Side-chain substitutions in a minibinder against a CHRD domain-containing protein

The target is a CHRD domain-containing protein from Erythrobacteraceae.

Target sequence: MRQFQNLARTSLVAASALALSACASYSANDPLDFGTRLAADLDGANEVPKLGDPDGSGDFLAALNAEGRMCYEMEARGTDLITAAHIHEGAAGVAGGVAAPLITPQLGQRANACTEIDAGLAQRILDNPGGFYVNLHNADYPAGAIRGQLRIVE

Starting minibinder: MSFEFDFKSEEEALMFFEKMLHLLIKAVLKRLEKLDNEDKERAIRKALEALDILYEEFSRHFDDPQHRAAFDVTYINTKLIMEQIREEVRKQ

Co-folded model of the target and the binder:
């Protein structure tokens, strides 16, 4: 549970502009070259019950294994400052609860991070990726500025 | 004695915390437009101190592990943004 806080203590000492502490262990090859590949196409039109940012778009790419190791990258475009990012459990058109937190993309940058999620959650995502979505929040759109359902990709 | 907040749910507390931190960042950016470089460094330091106080004050409202993780990540994200702003100021 407090794995993000421990990661933050070590990662935040690194320069914020680079967010590379999450990538330090990835220096070998493609950090997304394991497990099952996941993606989401983020758009303000996908948010419910209220539409998100009509100018906002983004993308999410991840690798997730059954043990709960997840490495991911994502980007937001055309939005105001993003203050939170999550995976939620909910089908398209449903507003669901938080399943896992994500490191947000900073202004003008892609987010890159690795984390551990509960293995039971990982299994549920892998069993039904379309029942989960990624969204990014800000003050203008506190329920979500942009959103996309997860799908398995090759 | 800490200041008490009476939220209907942990999700409501999390949304409020996220909004406060977003507004903190916007306020800092707006204030920096009007300050000399020495005053900019001071304003950023004060904002980082305020962030830490808010983090400590809110920390006990979250029992659910996933809400707690989201709370911690929100703090981390805000700190990264403030450090990026500080580095830009120091380059001037």
């Amino acid at each position: 549970m407090r794995q993000f806080q421990n990661l933050a203590r070590t990662s935040l000492v690194a320069a914020s502009a680079l967010a590379l502490s999450a990538c330090a262990s990835y220096s070998a090859n493609d950090p997304l070259d394991f497990g099952t590949r996941l993606a989401a196409d983020l758009d303000g039109a996908n948010e419910v019950p209220k539409l998100g940012d009509p100018d906002g778009s983004g993308d999410f790419l991840a690798a997730l294994n059954a043990e709960g190791r997840m490495c991911y990258e994502m980007e937001a475009r055309g939005t105001d400052l993003i203050t939170a990012a999550h995976i939620h459990e909910g089908a398209a058109g449903v507003a669901g609860g938080v399943a896992a937190p994500l490191i947000t993309p900073q202004l003008g940058q892609r987010a890159n991070a690795c984390t551990e999620i509960d293995a039971g959650l990982a299994q549920r995502i892998l069993d039904n990726p379309g029942g989960f979505y990624v969204n990014l929040h800000n003050a203008d759109y506190p329920a979500g500025a942009i959103r996309g359902q997860l799908r398995i990709v090759e | 004695m800490s200041f008490e907040f009476d939220f209907k749910s942990e999700e409501e507390a999390l949304m409020f915390f996220e909004k406060m931190l977003h507004l903190l960042i916007k306020a800092v950016l707006k204030r920096l437009e009007k300050l000399d470089n020495e005053d900019k460094e001071r304003a950023i330091r004060k904002a980082l101190e305020a962030l830490d106080i808010l983090y400590e004050e809110f920390s006990r409202h979250f029992d659910d592990p996933q809400h707690r993780a989201a709370f911690d990540v929100t703090y981390i994200n805000t700190k990264l943004i403030m450090e990026q702003i500080r580095e830009e100021v120091r380059k001037q």

Every structure here, and every gain, loss or lack of change in binding, is a computational estimate rather than a measurement.

The first mutant carries E18→D and I76→T. E18, on the binder's first helix, packs against target A84, and I76, on its third helix, against target L12. The mutant is predicted to underperform the starting sequence, which remains the working design. It has no reliable modelled placement, so its contacts cannot be read. Both side chains become smaller, and either may fall short of its partner.

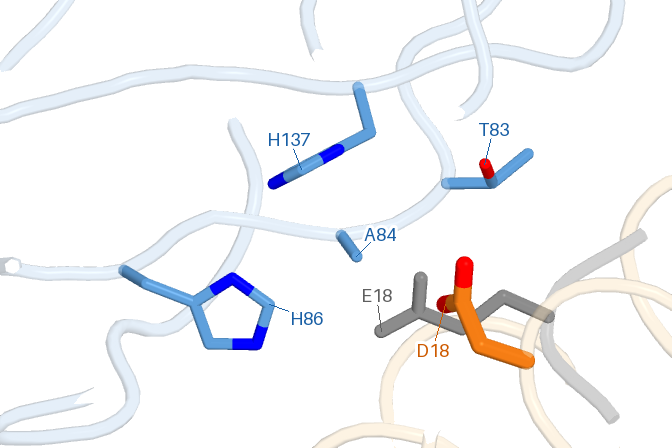
E18→D beside target T83, A84, H86 and H137, with the old side chain gray, the new one orange and target residues blue. These views use one predicted model apiece and draw its polar contacts as dashes; the text goes by what most predictions agree on, which may be fewer bonds.

The second mutant combines E18→Y with I25→F, replacing first-helix residues that rest on target A84 and L81, respectively. The predicted interaction loses strength against the working design. Again the binder finds no dependable position. The aromatic rings may be too bulky, or the glutamate's charge may be missed.

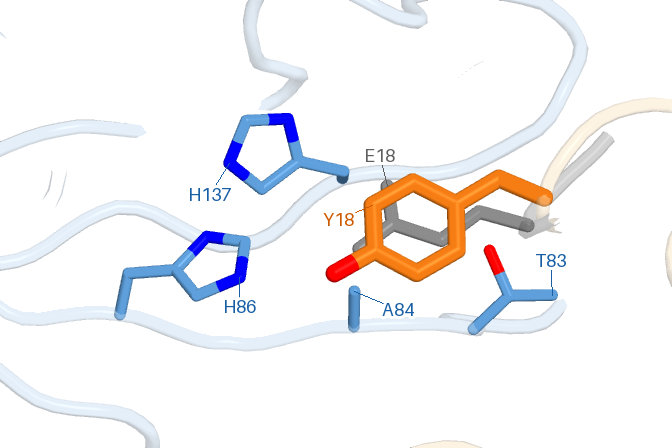
E18→Y, laid onto the earlier design's pose, with target T83, A84, H86 and H137.

Next come V73→R and Q84→E on the third helix. V73 packs against target P101 and I103, while Q84 grazes target Q106, L107 and Q109. For predicted binding, the pair is detrimental, and the complex cannot be modelled with confidence. Burying a charged arginine against a nonpolar patch would plausibly be costly, although Q84→E may contribute.

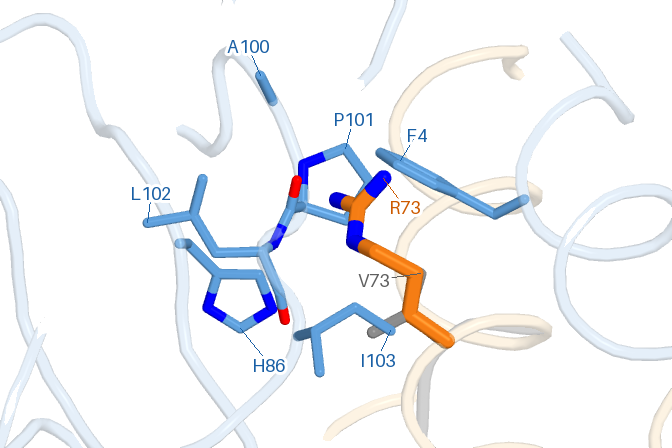
V73→R, laid onto the earlier design's pose, with target residues including P101, L102 and I103.

R68→N and D72→N replace two third-helix residues that have no lasting contact with the target. This mutant's modelled grip is no tighter or looser than before, and the working design stands. The binder shifts, and its N72 brushes target L12 while N68 stays free. Losing these opposite charges together seems to matter little.

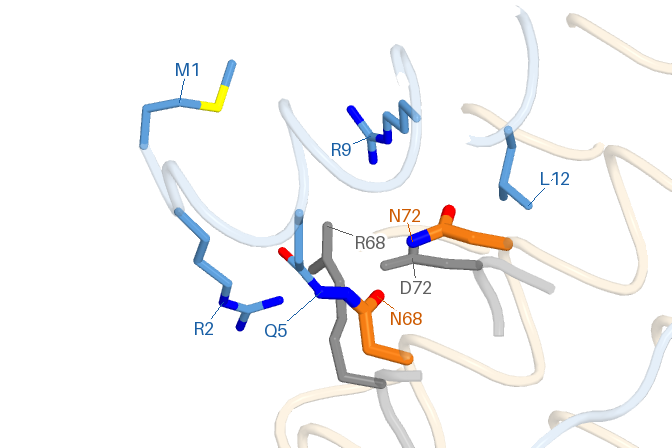
D72→N and R68→N with target M1, R2, Q5, R9 and L12.

The next mutant pairs K19→R with R68→Q. On the first helix, K19 lightly touches target A139, whereas R68 has no regular partner. Computed binding is steady, and neither substitution is kept. Neither new side chain holds a contact, though the binder moves and its Q84 settles against target Q106. Keeping the positive charge at position 19 may make that exchange easy to tolerate.

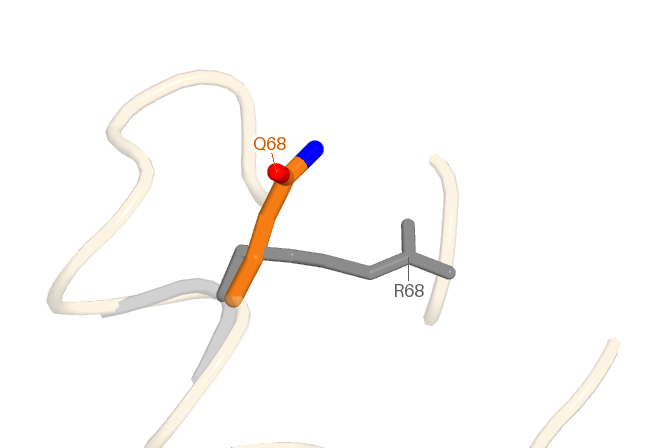
R68→Q, with the old binder laid onto the new pose and no target residue near enough to draw.

E18→G and E83→Y alter the glutamate lying on target A84 and a third-helix glutamate with no steady target contact. The model suggests that they make a looser binder than the working design, with no clear docking position. Glycine removes the side chain and tends to destabilize helices, so it is the likelier cause, although the tyrosine is not tested alone.

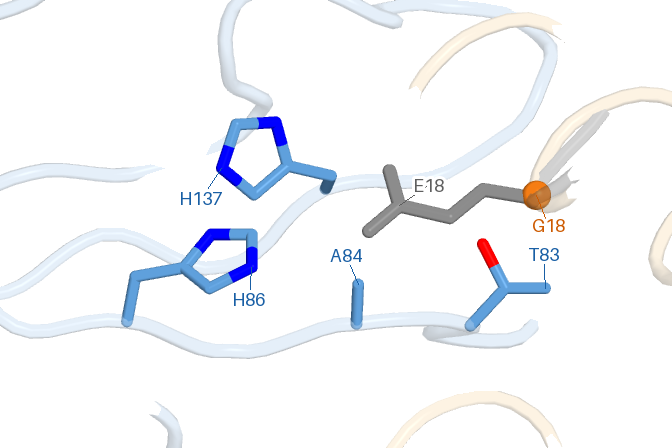
E18→G, laid onto the earlier design's pose, with target T83, A84, H86 and H137.

Another mutant joins E18→N to R68→F, changing the same contact with target A84 along with the unengaged arginine. It is predicted to underperform the working design, and its placement is uncertain. Position 68 has accepted other residues, though none aromatic. Suspicion therefore falls on position 18, where every replacement so far gives up glutamate's combination of reach and negative charge.

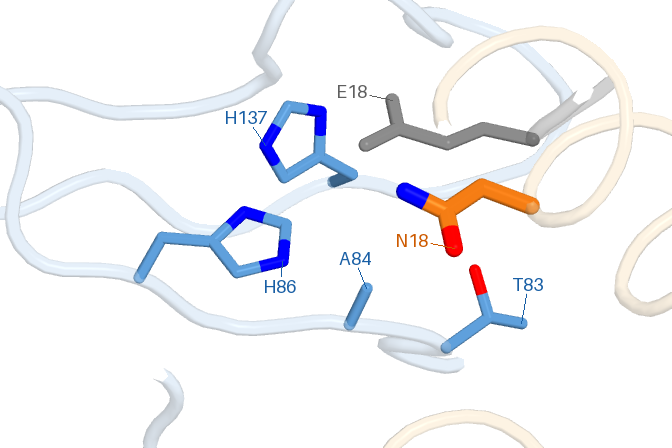
E18→N with target T83, A84, H86 and H137.

D72→Q is a single substitution at a third-helix position with no settled target partner. The computed interaction keeps the strength of the working design, which is retained. The binder repositions, but its glutamine also finds no lasting contact. Together with the asparagine variant, this suggests that the negative charge here is dispensable.

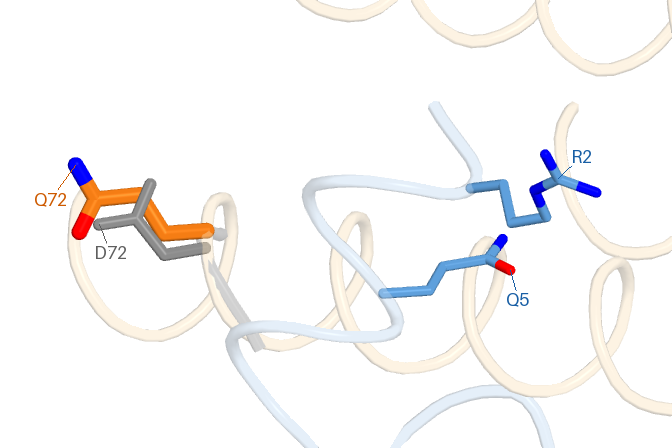
D72→Q with target R2 and Q5.

Now consider I25→A with H67→Y. I25 packs against target L81, and H67, on the third helix, has no consistent contact. The pair is beneficial for predicted binding, and this mutant becomes the working design. A25 only skims target L81 and Y67 has no stable partner, but the binder shifts and its H22 gains packing against target N138. A smaller residue at position 25 may let the helix seat differently, though the gain cannot be assigned to either substitution.

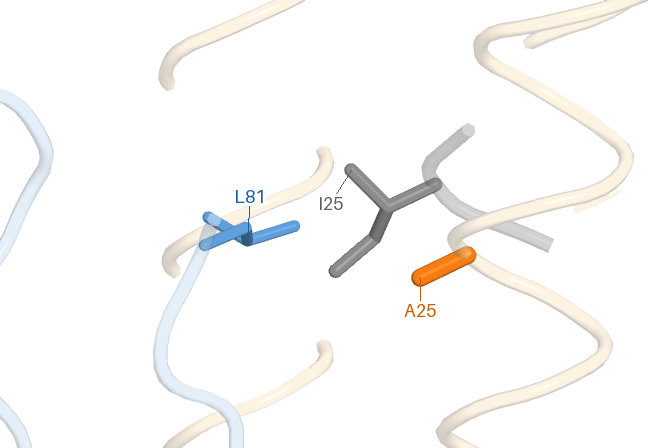
I25→A with target L81.

Q66→N shortens a third-helix side chain that packs against target A99 and hydrogen-bonds to its backbone. The modelled grip is tighter than before, so N66 is carried forward. The asparagine still packs on target A99 but bonds to the backbone of target V98, and binder K26 gains packing against target D80. As the only substitution, it earns the credit. An amide shorter by one methylene may match this backbone better and have less flexibility to lose on binding.

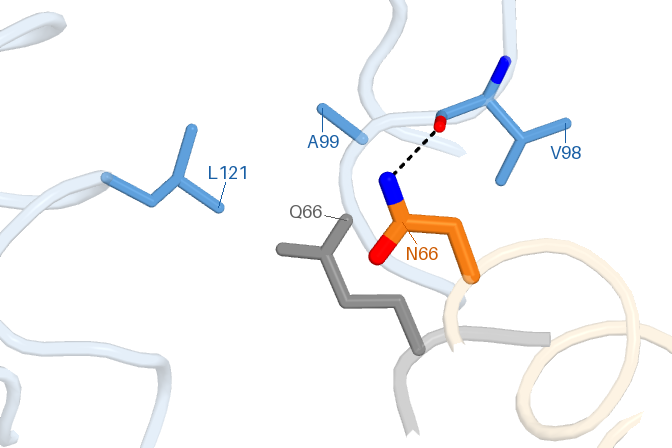
Q66→N with target V98, A99 and L121.

E88→R reverses a charge near the end of the third helix, where the glutamate makes no sustained contact. Predicted binding is steady, and the substitution is not kept. The arginine does form a hydrogen bond to the backbone of target L107. Such a bond at the rim may barely repay the cost of displacing water and restraining a long side chain.

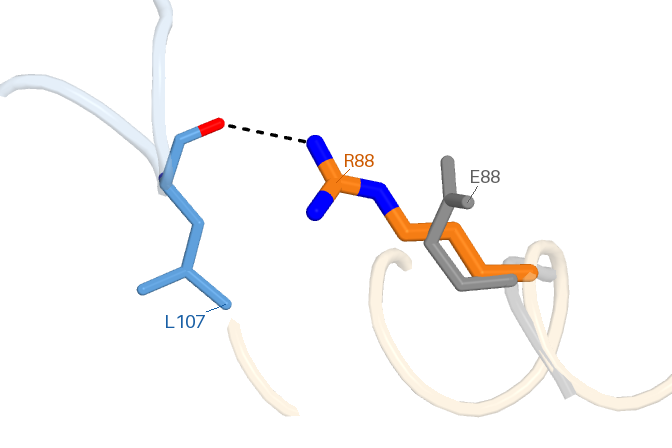
E88→R with target L107, the old binder laid onto the new pose.

H22→S and V73→M change both contacting helices. H22 hydrogen-bonds to the backbone of target L81 and packs against target L81, T83, N138 and A139, while V73 lies on target P101 and I103. The pair is predicted to make a far tighter binder, which becomes the working design.

S22 hydrogen-bonds to target T83 and the backbone of target A139, and packs against both and N138. M73 adds target L102 to the valine's partners. Binder K19 moves from target A139 to P142, and binder K26 gains a salt bridge with target D140. A small residue probably lets the first helix sit closer while methionine covers more of the nonpolar patch, but their shares cannot be separated.

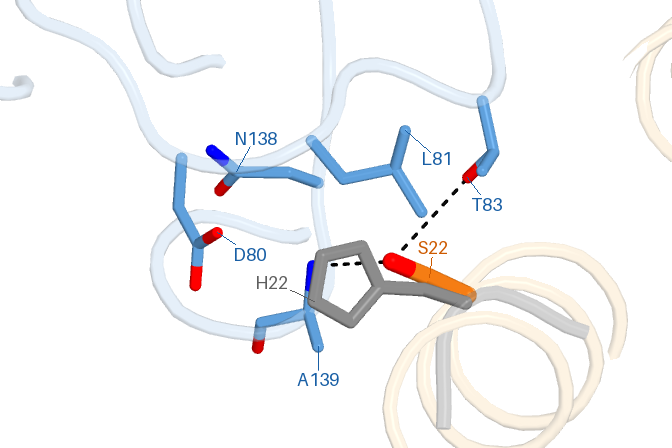
H22→S with target D80, L81, T83, N138 and A139.

A25→T enlarges an alanine that only brushes target L81 and T83. In the model, this mutant performs like the working design, so alanine stays. The threonine packs against target L81, but binder I81 loses its packing against that same leucine. One contact appears to be traded for another.

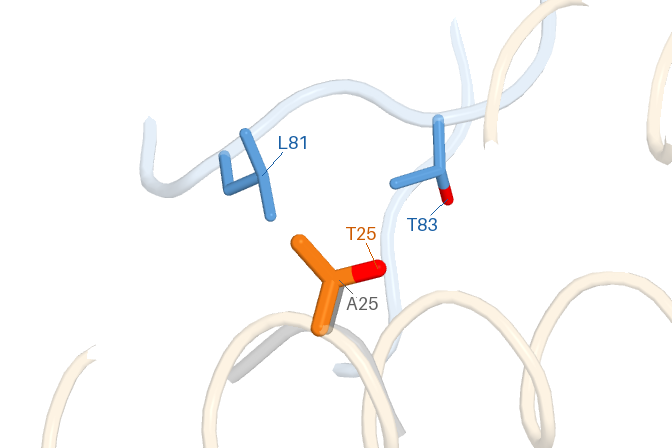
A25→T with target L81 and T83.

S22→A and T78→V each remove a hydroxyl. S22 bonds to target T83 and the A139 backbone and packs against these and N138, while T78, on the third helix, just reaches target T83. The predicted interaction gains strength, and both substitutions enter the working design.

A22 packs against target T83 and A139, and V78 now packs against target T83 too. As the binder shifts, its K26 gains packing on target A139 but loses a salt bridge to target D80. Binder M15 and L23 lose their packing on target P142 and A139, respectively. The serine's hydrogen bonds are evidently not essential. Nonpolar packing around target T83, or the better helix propensity of alanine, may outweigh them.

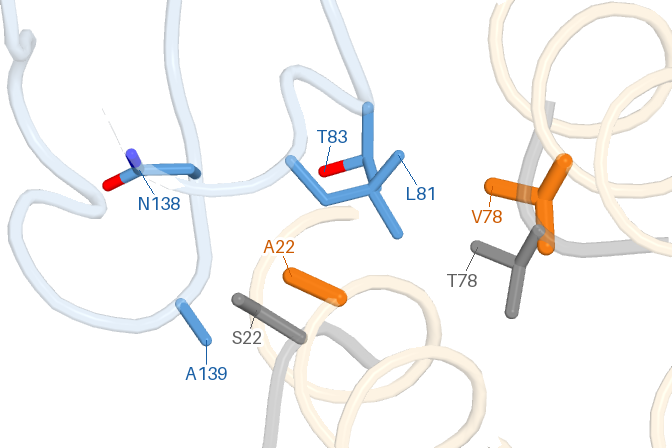
S22→A and T78→V with target L81, T83, N138 and A139.

M15→I, on the first helix, comes with I53→E, on the second. Neither original residue now has a steady target contact. For computed binding, the pair is neutral and is set aside. I15 packs against target P142, while E53 stays out of contact. Binder A22 also reaches target N138, binder I81 meets target L107, and binder K26 regains its salt bridge with target D80. These added contacts do not explain why the outcome is unchanged.

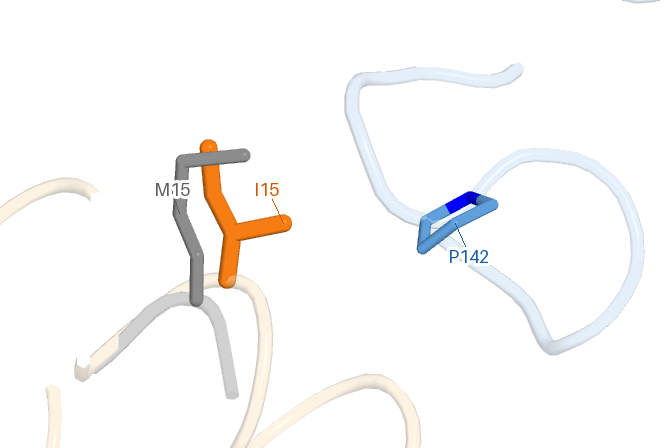
M15→I with target P142.

E18→I and L23→M both fall on the first helix. In the working design, E18 packs against target A84 and also hydrogen-bonds to target H86, while L23 glances off target A139. The predicted grip is far looser than before, and the mutant is dropped. I18 retains the packing but cannot form the hydrogen bond, and M23 touches as lightly as leucine did. The lost polar contact is the likely cause, in keeping with the other replacements of E18, although none is tested alone.

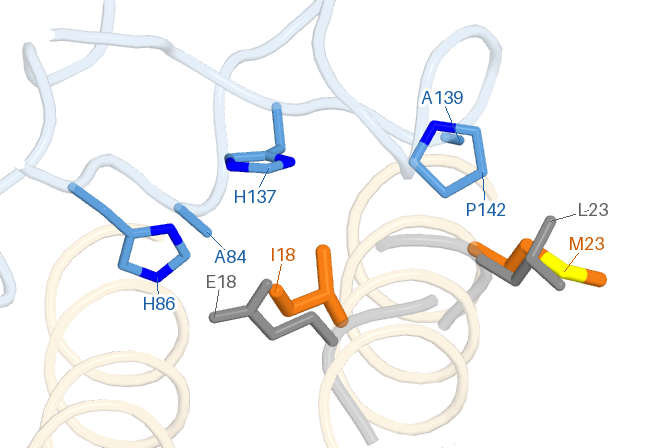
E18→I and L23→M with target A84, H86, H137, A139 and P142.

K26→Y is paired with I81→M. K26 packs against target A139 and forms a salt bridge with target D140, and I81, on the third helix, packs against target L81 and T83. Predicted binding is lower, so the working design is unchanged. Y26 merely grazes target D80. M81 keeps target L81, exchanges T83 for L107, and makes a backbone hydrogen bond to target Q106. Those new contacts apparently fail to offset the loss of the salt bridge and of the packing on target A139 and T83.

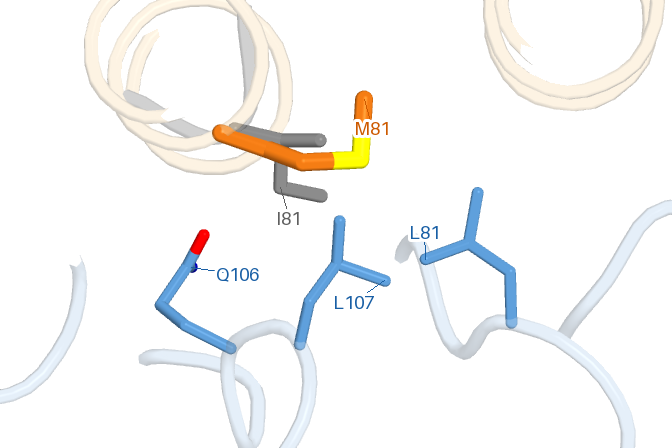
I81→M with target L81, Q106 and L107, the old binder laid onto the new pose.

The best design overall is the working design reached with S22→A and T78→V. It differs from the start by H22→A, I25→A, Q66→N, H67→Y, V73→M and T78→V. It is predicted to bind far better than the starting minibinder, with a confidently modelled interface.

Final sequence: MSFEFDFKSEEEALMFFEKMLALLAKAVLKRLEKLDNEDKERAIRKALEALDILYEEFSRHFDDPNYRAAFDMTYINVKLIMEQIREEVRKQ

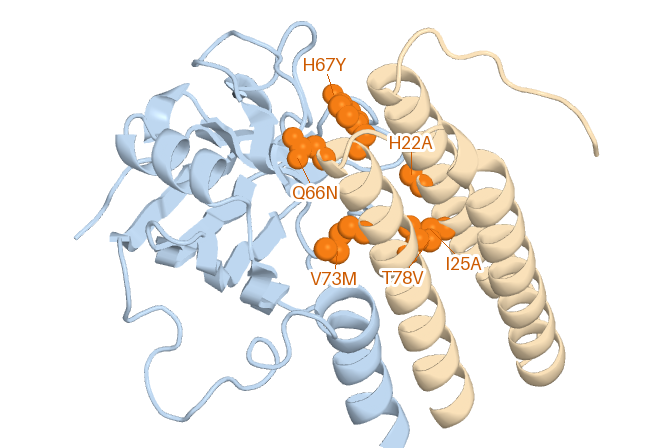
The final complex, with the target pale blue, the binder pale orange and side chains that differ from the start shown as orange spheres.

On the binder's first helix, the predictions favor glutamate at position 18 to meet target A84 and H86, and a small residue at 22 against target T83 and A139. They also favor a small residue at 25, alanine or threonine, and lysine at 26 to pair with target D140. Binder K19 adds packing against target P142.

On the third helix, they favor a short amide at position 66 for the backbone of target V98. Nonpolar side chains suit position 73, where methionine covers target P101, L102 and I103, and positions 78 and 81, where valine and isoleucine meet target T83. Binder N77, never varied, hydrogen-bonds to target T104 and the backbone of L102 and T104. Binder Y67, A69, Q84 and I85 complete the surface against target V98, P101 and L107.

The predictions argue against replacing binder E18, putting a charge at 73, or placing large rings at 22, 25 or 26, though all of this evidence comes from paired substitutions. They show little return from the changes at 72 and 88, or from swapping polar residues at 68, and an added contact alone does not ensure better predicted binding.